The surface this binder covers on the ZU5 domain of the mouse netrin receptor UNC5B is a spread of β-strands, rich in hydrophobic side chains and bordered by loops that carry charges of both signs. The binder is a 74-residue miniprotein that lays three helices and their connecting loops against it.

Target sequence: SSVSGTFGCLGGRLSLPGTGVSLLVPNGAIPQGKFYDLYLHINKAESTLPLSEGSQTVLSPSVTCGPTGLLLCRPVVLTVPHCAEVIAGDWIFQLKTQAHQGHWEEVVTLDEETLNTPCYCQLEAKSCHILLDQLGTYVFMGES

Starting binder: MESARERLRRVERRRPGDPRRQNQYIGFSIVVAAGYDDVSPEAFALYNELLDKAEAEEPIDVDEYIARLERILR

The two are predicted to dock like this:
Amino acid sequence: SSVSGTFGCLGGRLSLPGTGVSLLVPNGAIPQGKFYDLYLHINKAESTLPLSEGSQTVLSPSVTCGPTGLLLCRPVVLTVPHCAEVIAGDWIFQLKTQAHQGHWEEVVTLDEETLNTPCYCQLEAKSCHILLDQLGTYVFMGES
Amino acid sequence: MESARERLRRVERRRPGDPRRQNQYIGFSIVVAAGYDDVSPEAFALYNELLDKAEAEEPIDVDEYIARLERILR
Repeated sequence: SSVSGTFGCLGGRLSLPGTGVSLLVPNGAIPQGKFYDLYLHINKAESTLPLSEGSQTVLSPSVTCGPTGLLLCRPVVLTVPHCAEVIAGDWIFQLKTQAHQGHWEEVVTLDEETLNTPCYCQLEAKSCHILLDQLGTYVFMGES
Repeated sequence: MESARERLRRVERRRPGDPRRQNQYIGFSIVVAAGYDDVSPEAFALYNELLDKAEAEEPIDVDEYIARLERILR
């Protein structure tokens, strides 16, 4: 699944229908006079996920919003579905991003965000929302 | 489930004294609370307004934005 669109300084919304994945781009995230081709892609291959170690479990699809590495002038909102309700337990959500060369790095543990974290997340019953400055590949892991 | 008011209050308590990040996070919280699947024009406008104020480093009255959000949610 993938979708793309051209966005300018008025922003807009890019959604993958039926998936729960979307990107909301506010006014001014793209500079006046510029246009970027943005895209969303759900990575379906299991080899594209972080390895589950110990009590960690993958709770969301891996989603790429691109162009990968693009820094926007204002933060955008990436929304990703999660399956924590289907898998019983009290989950501690961790956001991971795929670094250069394919390594997965922890970005933030939800509810432990500080002023220095690059992302802020808010959890809903079936979705998690990420306020982010840099486009890339993201996945949620849970530890129970 | 965390209420819209509780969501915005939590942002206020975690980020005191930094208007840029506070305003970004309040705007984000409004979009989440108002419906991430079908963001209303009113919620999107509040988000854009708060991002403008973030770049201006303008402090905001969180109670004002809670009231505006509650009107959107009706």

Every structure and every effect on binding described here comes from computation, with nothing measured in the lab. Each candidate makes one or two swaps in the binder and is compared with the best design so far, from which it is built.

The first candidate is F28S+S29L, in helix 2. F28 nestles among the target's V77, Y120, C121, Q122, H129, I130 and L131, while S29 hydrogen-bonds to target Q122. The pair is predicted to destabilize the complex severely, and is dropped. S28 only grazes the target, and L29 rests against Q122 without the hydrogen bond. Emptying a largely hydrophobic site is a likely cause, although the larger side chain at 29 may share the blame.

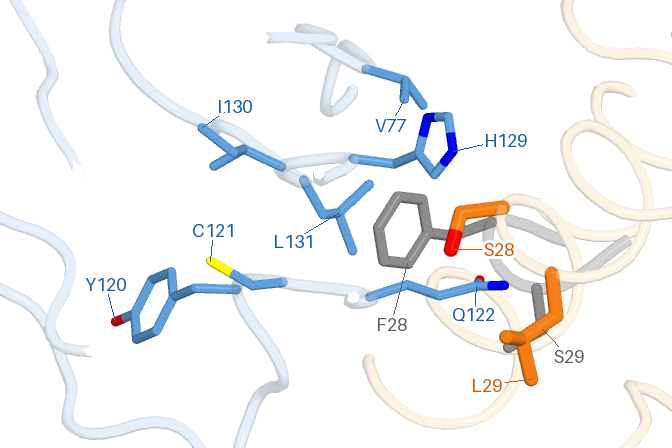
F28S+S29L beside target V77, Y120, Q122 and L131, with old side chains in gray, new ones in orange and target residues in blue. Each close-up shows one of several predicted models, with close polar atoms joined by dashes; a bond that most other predictions lack is treated as absent in the text.

R10Y+V39W changes a helix 1 arginine that hydrogen-bonds to target Y120 and a loop valine that brushes target R13 and L24. The prediction is a less stable complex. Y10 bonds to target D111 instead, and W39 leans on L24. Elsewhere, binder R7 loses its hydrogen bond to target Q122, and binder R14 its salt bridge to target E113. Those losses may outweigh the gains, but neither swap can be singled out.

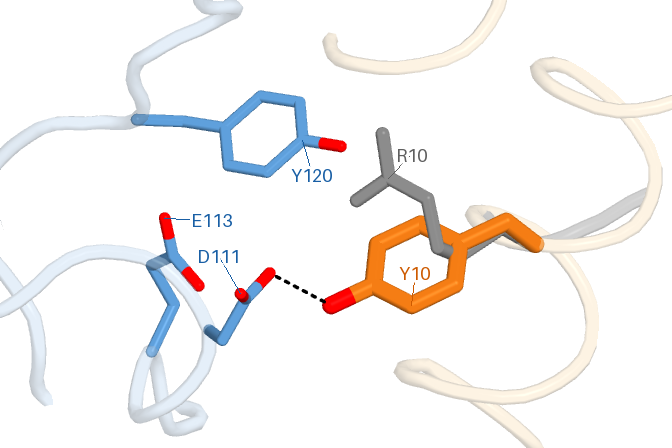
R10Y with target D111, E113 and Y120.

In Q24L+E55W, the helix 2 glutamine starts out against target P75, and the helix 3 glutamate forms a salt bridge with target R74. Predicted stability stays about the same, so the starting design stands. The new leucine touches target P75 and L131, and the tryptophan lies across R74 and P75. Added nonpolar contact perhaps just pays for the lost charge pair.

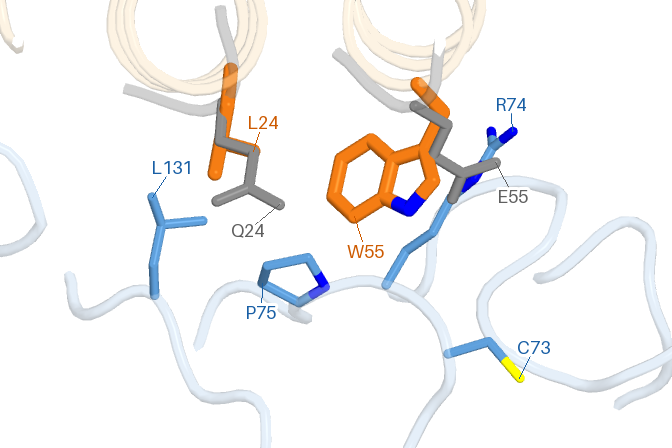
Q24L+E55W with target C73, R74, P75 and L131.

S40D alters a serine in the loop before helix 3 that has no lasting contact with the target. It is predicted to stabilize the complex slightly, making this the best design so far. D40 also stays clear of the target, but its neighbor V39 now settles against target R13 and L24. Any benefit is probably indirect, through the shape of the loop.

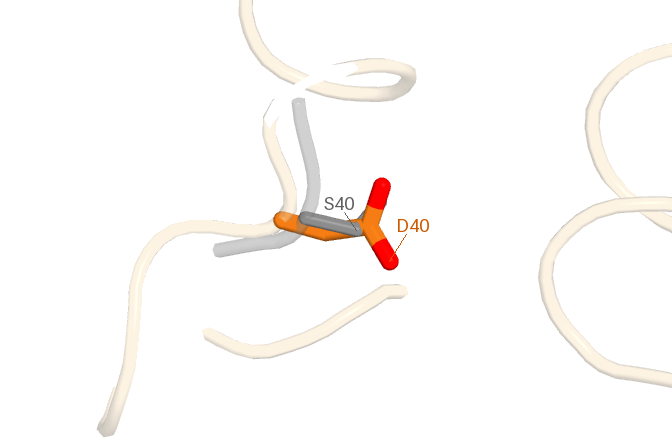
S40D, with no target residue near enough to draw.

With D40 in place, Y36F+V39P changes the same loop. Y36 sits against target S127 and H129 and bonds through its backbone to target R13, while V39 touches target R13 and L24. Together the swaps are predicted to destabilize the complex. F36 keeps the backbone bond and now meets target L24, V77 and H129, and P39 keeps the valine's partners. The contacts show no obvious defect, though a shifted ring or proline's rigid backbone could suit the loop poorly.

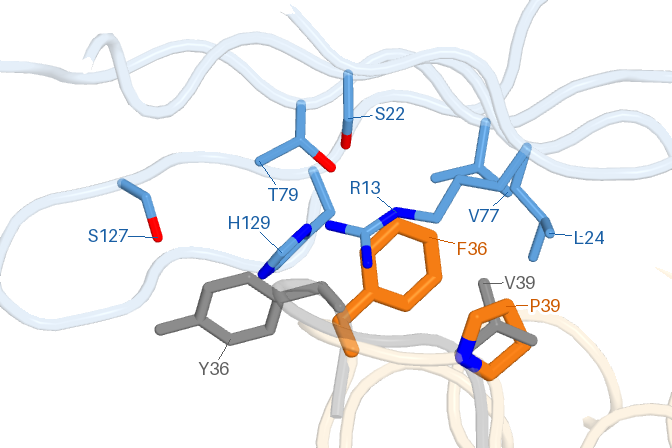
Y36F+V39P with target R13, L24, V77, S127 and H129.

Y25F removes the hydroxyl from a helix 2 tyrosine that lies against target C119, Y120 and L131. A slight destabilization is predicted. F25 holds on to Y120 and L131 but trades C119 for target L115, and binder V31 and V39 both lose touch with target L24. A small shift in how the binder sits may account for the cost.

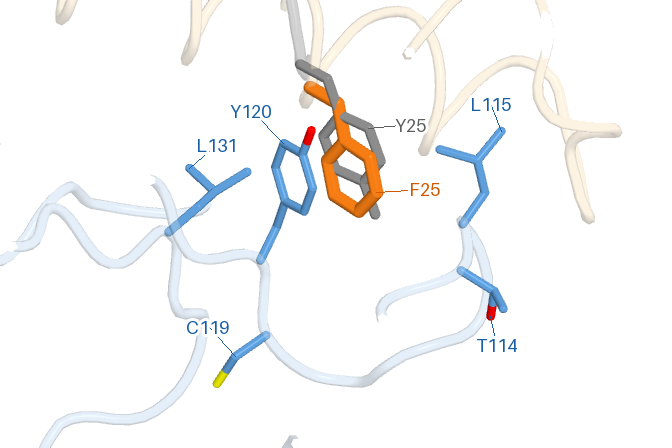
Y25F with target L115, C119, Y120 and L131.

Y25F+Y36F takes the hydroxyl off both tyrosines, the one by target C119, Y120 and L131 and the one by target R13, S127 and H129. This candidate is predicted to destabilize the complex, more clearly than Y25F alone. F25 retains Y120 and L131, while F36 again leaves S127 for target L24 and V77. The comparison suggests that Y36F carries a cost of its own, possibly from the way its ring resettles.

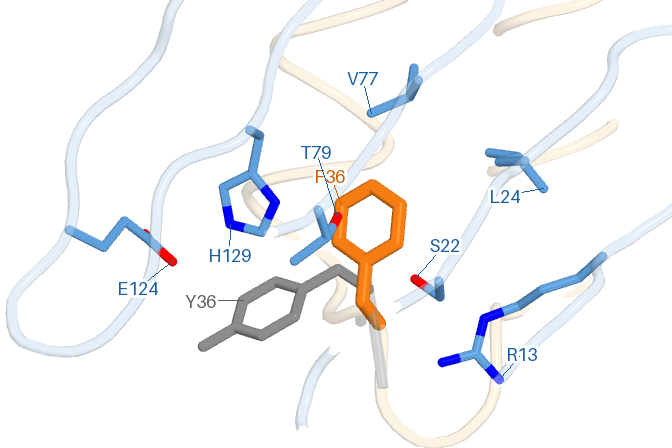
Y36F with target R13, S22, L24, V77, T79 and H129.

R10K+D38E preserves the charge at both positions. In the best design so far, R10 has no persistent partner, and the loop residue D38 only skims target R13. The complex is predicted to be about as stable as before, and neither swap is kept. K10 gains a salt bridge to target D111, but E38 finds no regular contact, and binder D37 loses its backbone bond to R13. The gain and the loss may cancel.

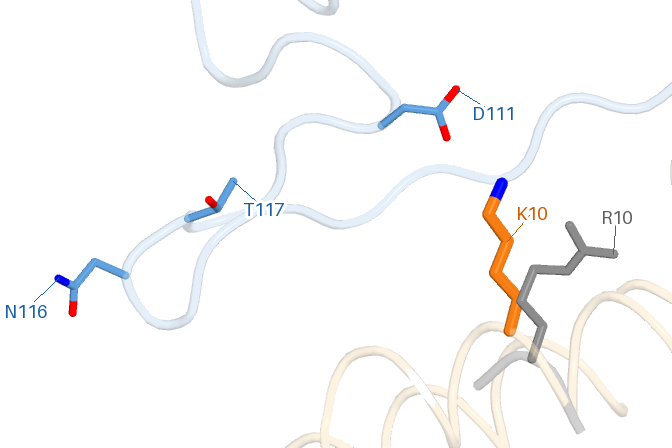
R10K with target D111, N116 and T117.

E2S+Y25V replaces a glutamate near the binder's N-terminus, which has no settled target contact, and the tyrosine lying on target C119, Y120 and L131. Predicted stability hardly moves, so the S40D design stays. S2 remains free and V25 reaches only Y120, while binder R14 picks up contacts with Y120 and binder R10 pairs with target D111. These may compensate. Position 25 apparently can do without a ring or a hydroxyl, so the missing hydroxyl alone is a poor explanation for Y25F.

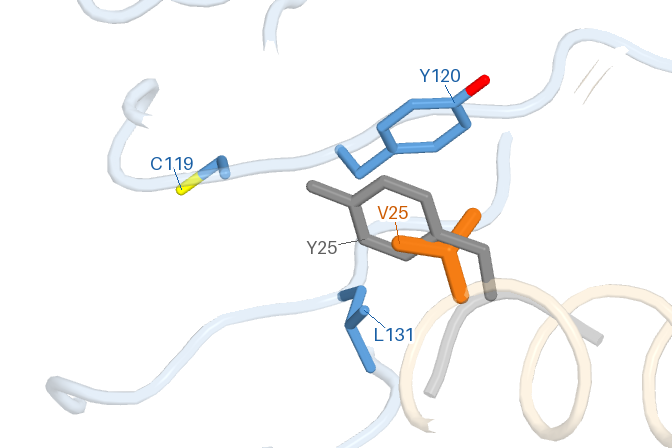
Y25V with target C119, Y120 and L131.

S29F puts a phenyl ring where a helix 2 serine now lightly touches target Q122. The swap is predicted to destabilize the complex. F29 does press against Q122, but binder R7 loses both its contact there and its salt bridge to target E124, and binder Y25 comes off target L131. The ring seems to crowd out existing interactions, which hints that S29L may also have hurt earlier.

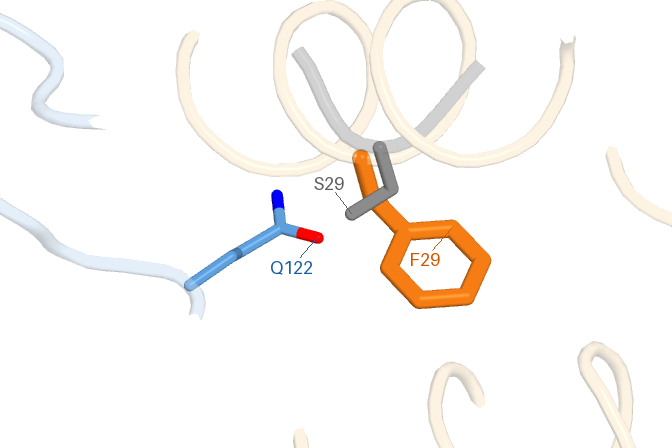
S29F with target Q122.

P19L+P41S replaces two prolines, one in helix 2 and one in the loop before helix 3, neither in sustained contact with the target. A slight stabilization is predicted, and both swaps join S40D in the best design so far. The new residues stay off the interface too, yet binder Y36 now lies against target R13 and L24 and hydrogen-bonds to target S22. Removing the prolines may let the backbone adjust, though their separate effects are unknown.

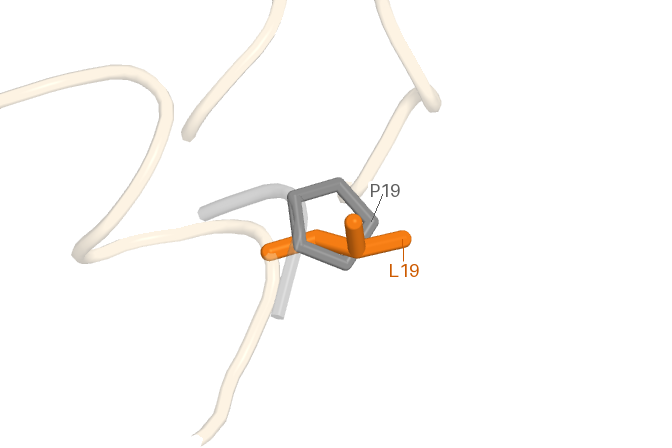
P19L, with no target residue close enough to show.

Q24R brings a positive charge to the helix 2 position resting on target P75. It leaves predicted stability essentially unchanged and is set aside. R24 keeps the P75 contact and adds a salt bridge to target D133, while binder R7 loses its hydrogen bond to target Q122 and its salt bridge to target E124. One charge pair may simply be replacing another.

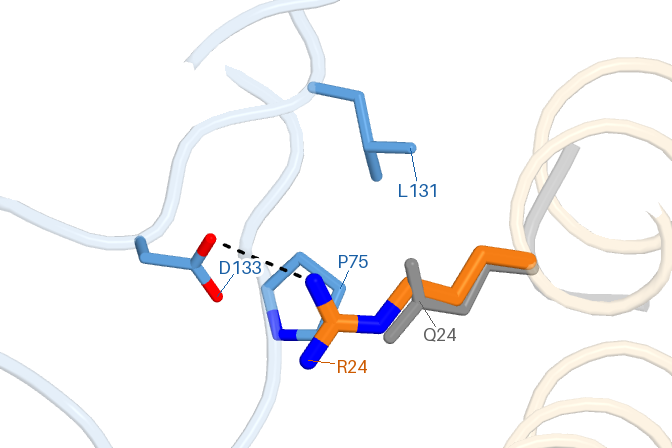
Q24R with target P75, L131 and D133.

F28L+Y36L turns two aromatics into leucines. F28 fills the site between target V77, Y120, H129 and L131, and Y36 now touches target R13, L24 and V77 and hydrogen-bonds to target S22 and T79. The pair is predicted neither to stabilize nor to destabilize the complex appreciably, and is not carried forward. L28 reaches just V77 and Y120, while L36 touches H129 and keeps the backbone bond to R13. The thinner contacts do not explain this tolerance, though leucine may preserve hydrophobic cover at 28 that serine cannot.

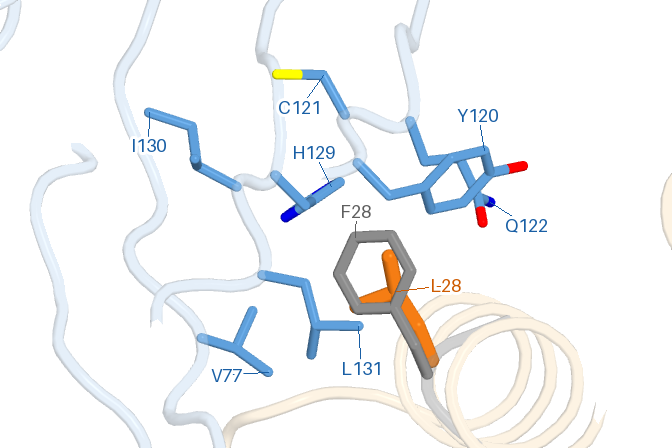
F28L with target V77, Y120, Q122, H129 and L131.

R15Y+Q24R changes an arginine in the loop after helix 1, which grazes target L115, along with the glutamine on target P75. The combination is predicted to stabilize the complex and becomes the best design so far. R24 again pairs with target D133, and Y15 makes only glancing contact with target E113, L115 and Y120. Binder R21 also settles onto L115, and binder V32 onto target Q122. Since Q24R alone is neutral, R15Y appears to make the difference, at least alongside R24, perhaps by helping nearby residues seat themselves.

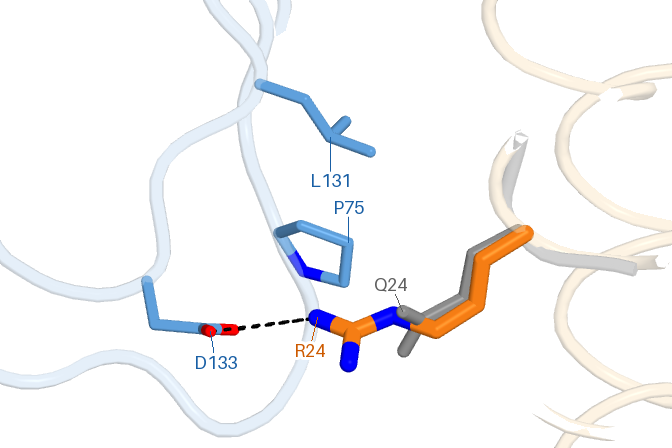
Q24R, from the R15Y+Q24R candidate, with target P75, L131 and D133.

V39Q puts a polar side chain in place of the loop valine, which now rests against target G12 and R13. No real change in stability is predicted, so valine stays. Q39 touches G12 and hydrogen-bonds to the backbone of target G11, but binder Y36 loses its bonds to target S22 and T79. This looks like an even trade within the loop.

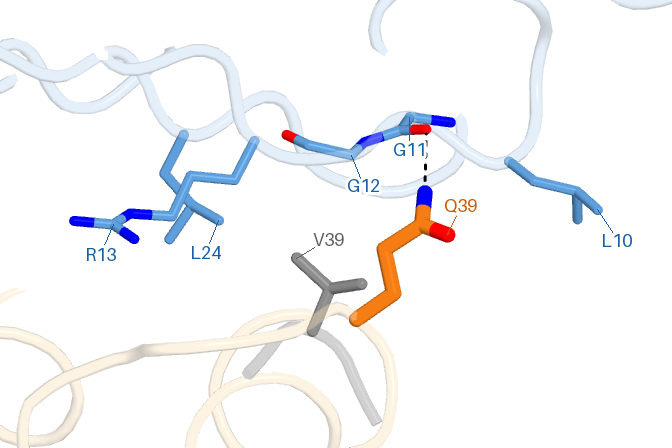
V39Q with target G11, G12, R13 and L24.

The best design overall carries R15Y+P19L+Q24R+S40D+P41S. It is predicted to form a far more stable complex than the starting binder, and its interface is modelled with confidence.

Final binder: MESARERLRRVERRYPGDLRRQNRYIGFSIVVAAGYDDVDSEAFALYNELLDKAEAEEPIDVDEYIARLERILR

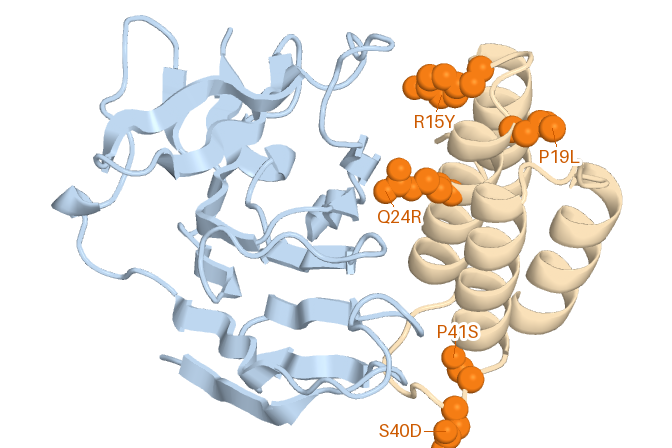
The final complex, with the target in pale blue, the binder in pale orange and the side chains that differ from the start as orange spheres.

On this target, the predictions favor a hydrophobic center on helix 2. Binder F28 covers target V77, Y120 and L131, flanked by binder Y25, V31 and V32. Leucine at 28 and valine at 25 are tolerated in the pairs tried, while position 29 does best as a small serine beside target Q122. In the following loop, Y36 combines packing with hydrogen bonds to target S22 and T79. On helix 3, F44, Y47 and L51 cover the patch around target L24, P26 and P75, though no candidate tests them.

Around that center, the modelled interface matches charges: binder R14 and R24 meet target E113 and D133, binder D37 meets target R13, and binder D52 and E55 meet target R74. An extra salt bridge does not by itself ensure a predicted gain. The favored designs instead have changes at or beyond the rim, with tyrosine at 15 alongside R24, aspartate at 40, and the prolines at 19 and 41 replaced together. The predictions argue against serine at 28 combined with leucine at 29, a bulky ring at 29, the R10Y+V39W pair, and phenylalanine at 36 or, more mildly, at 25.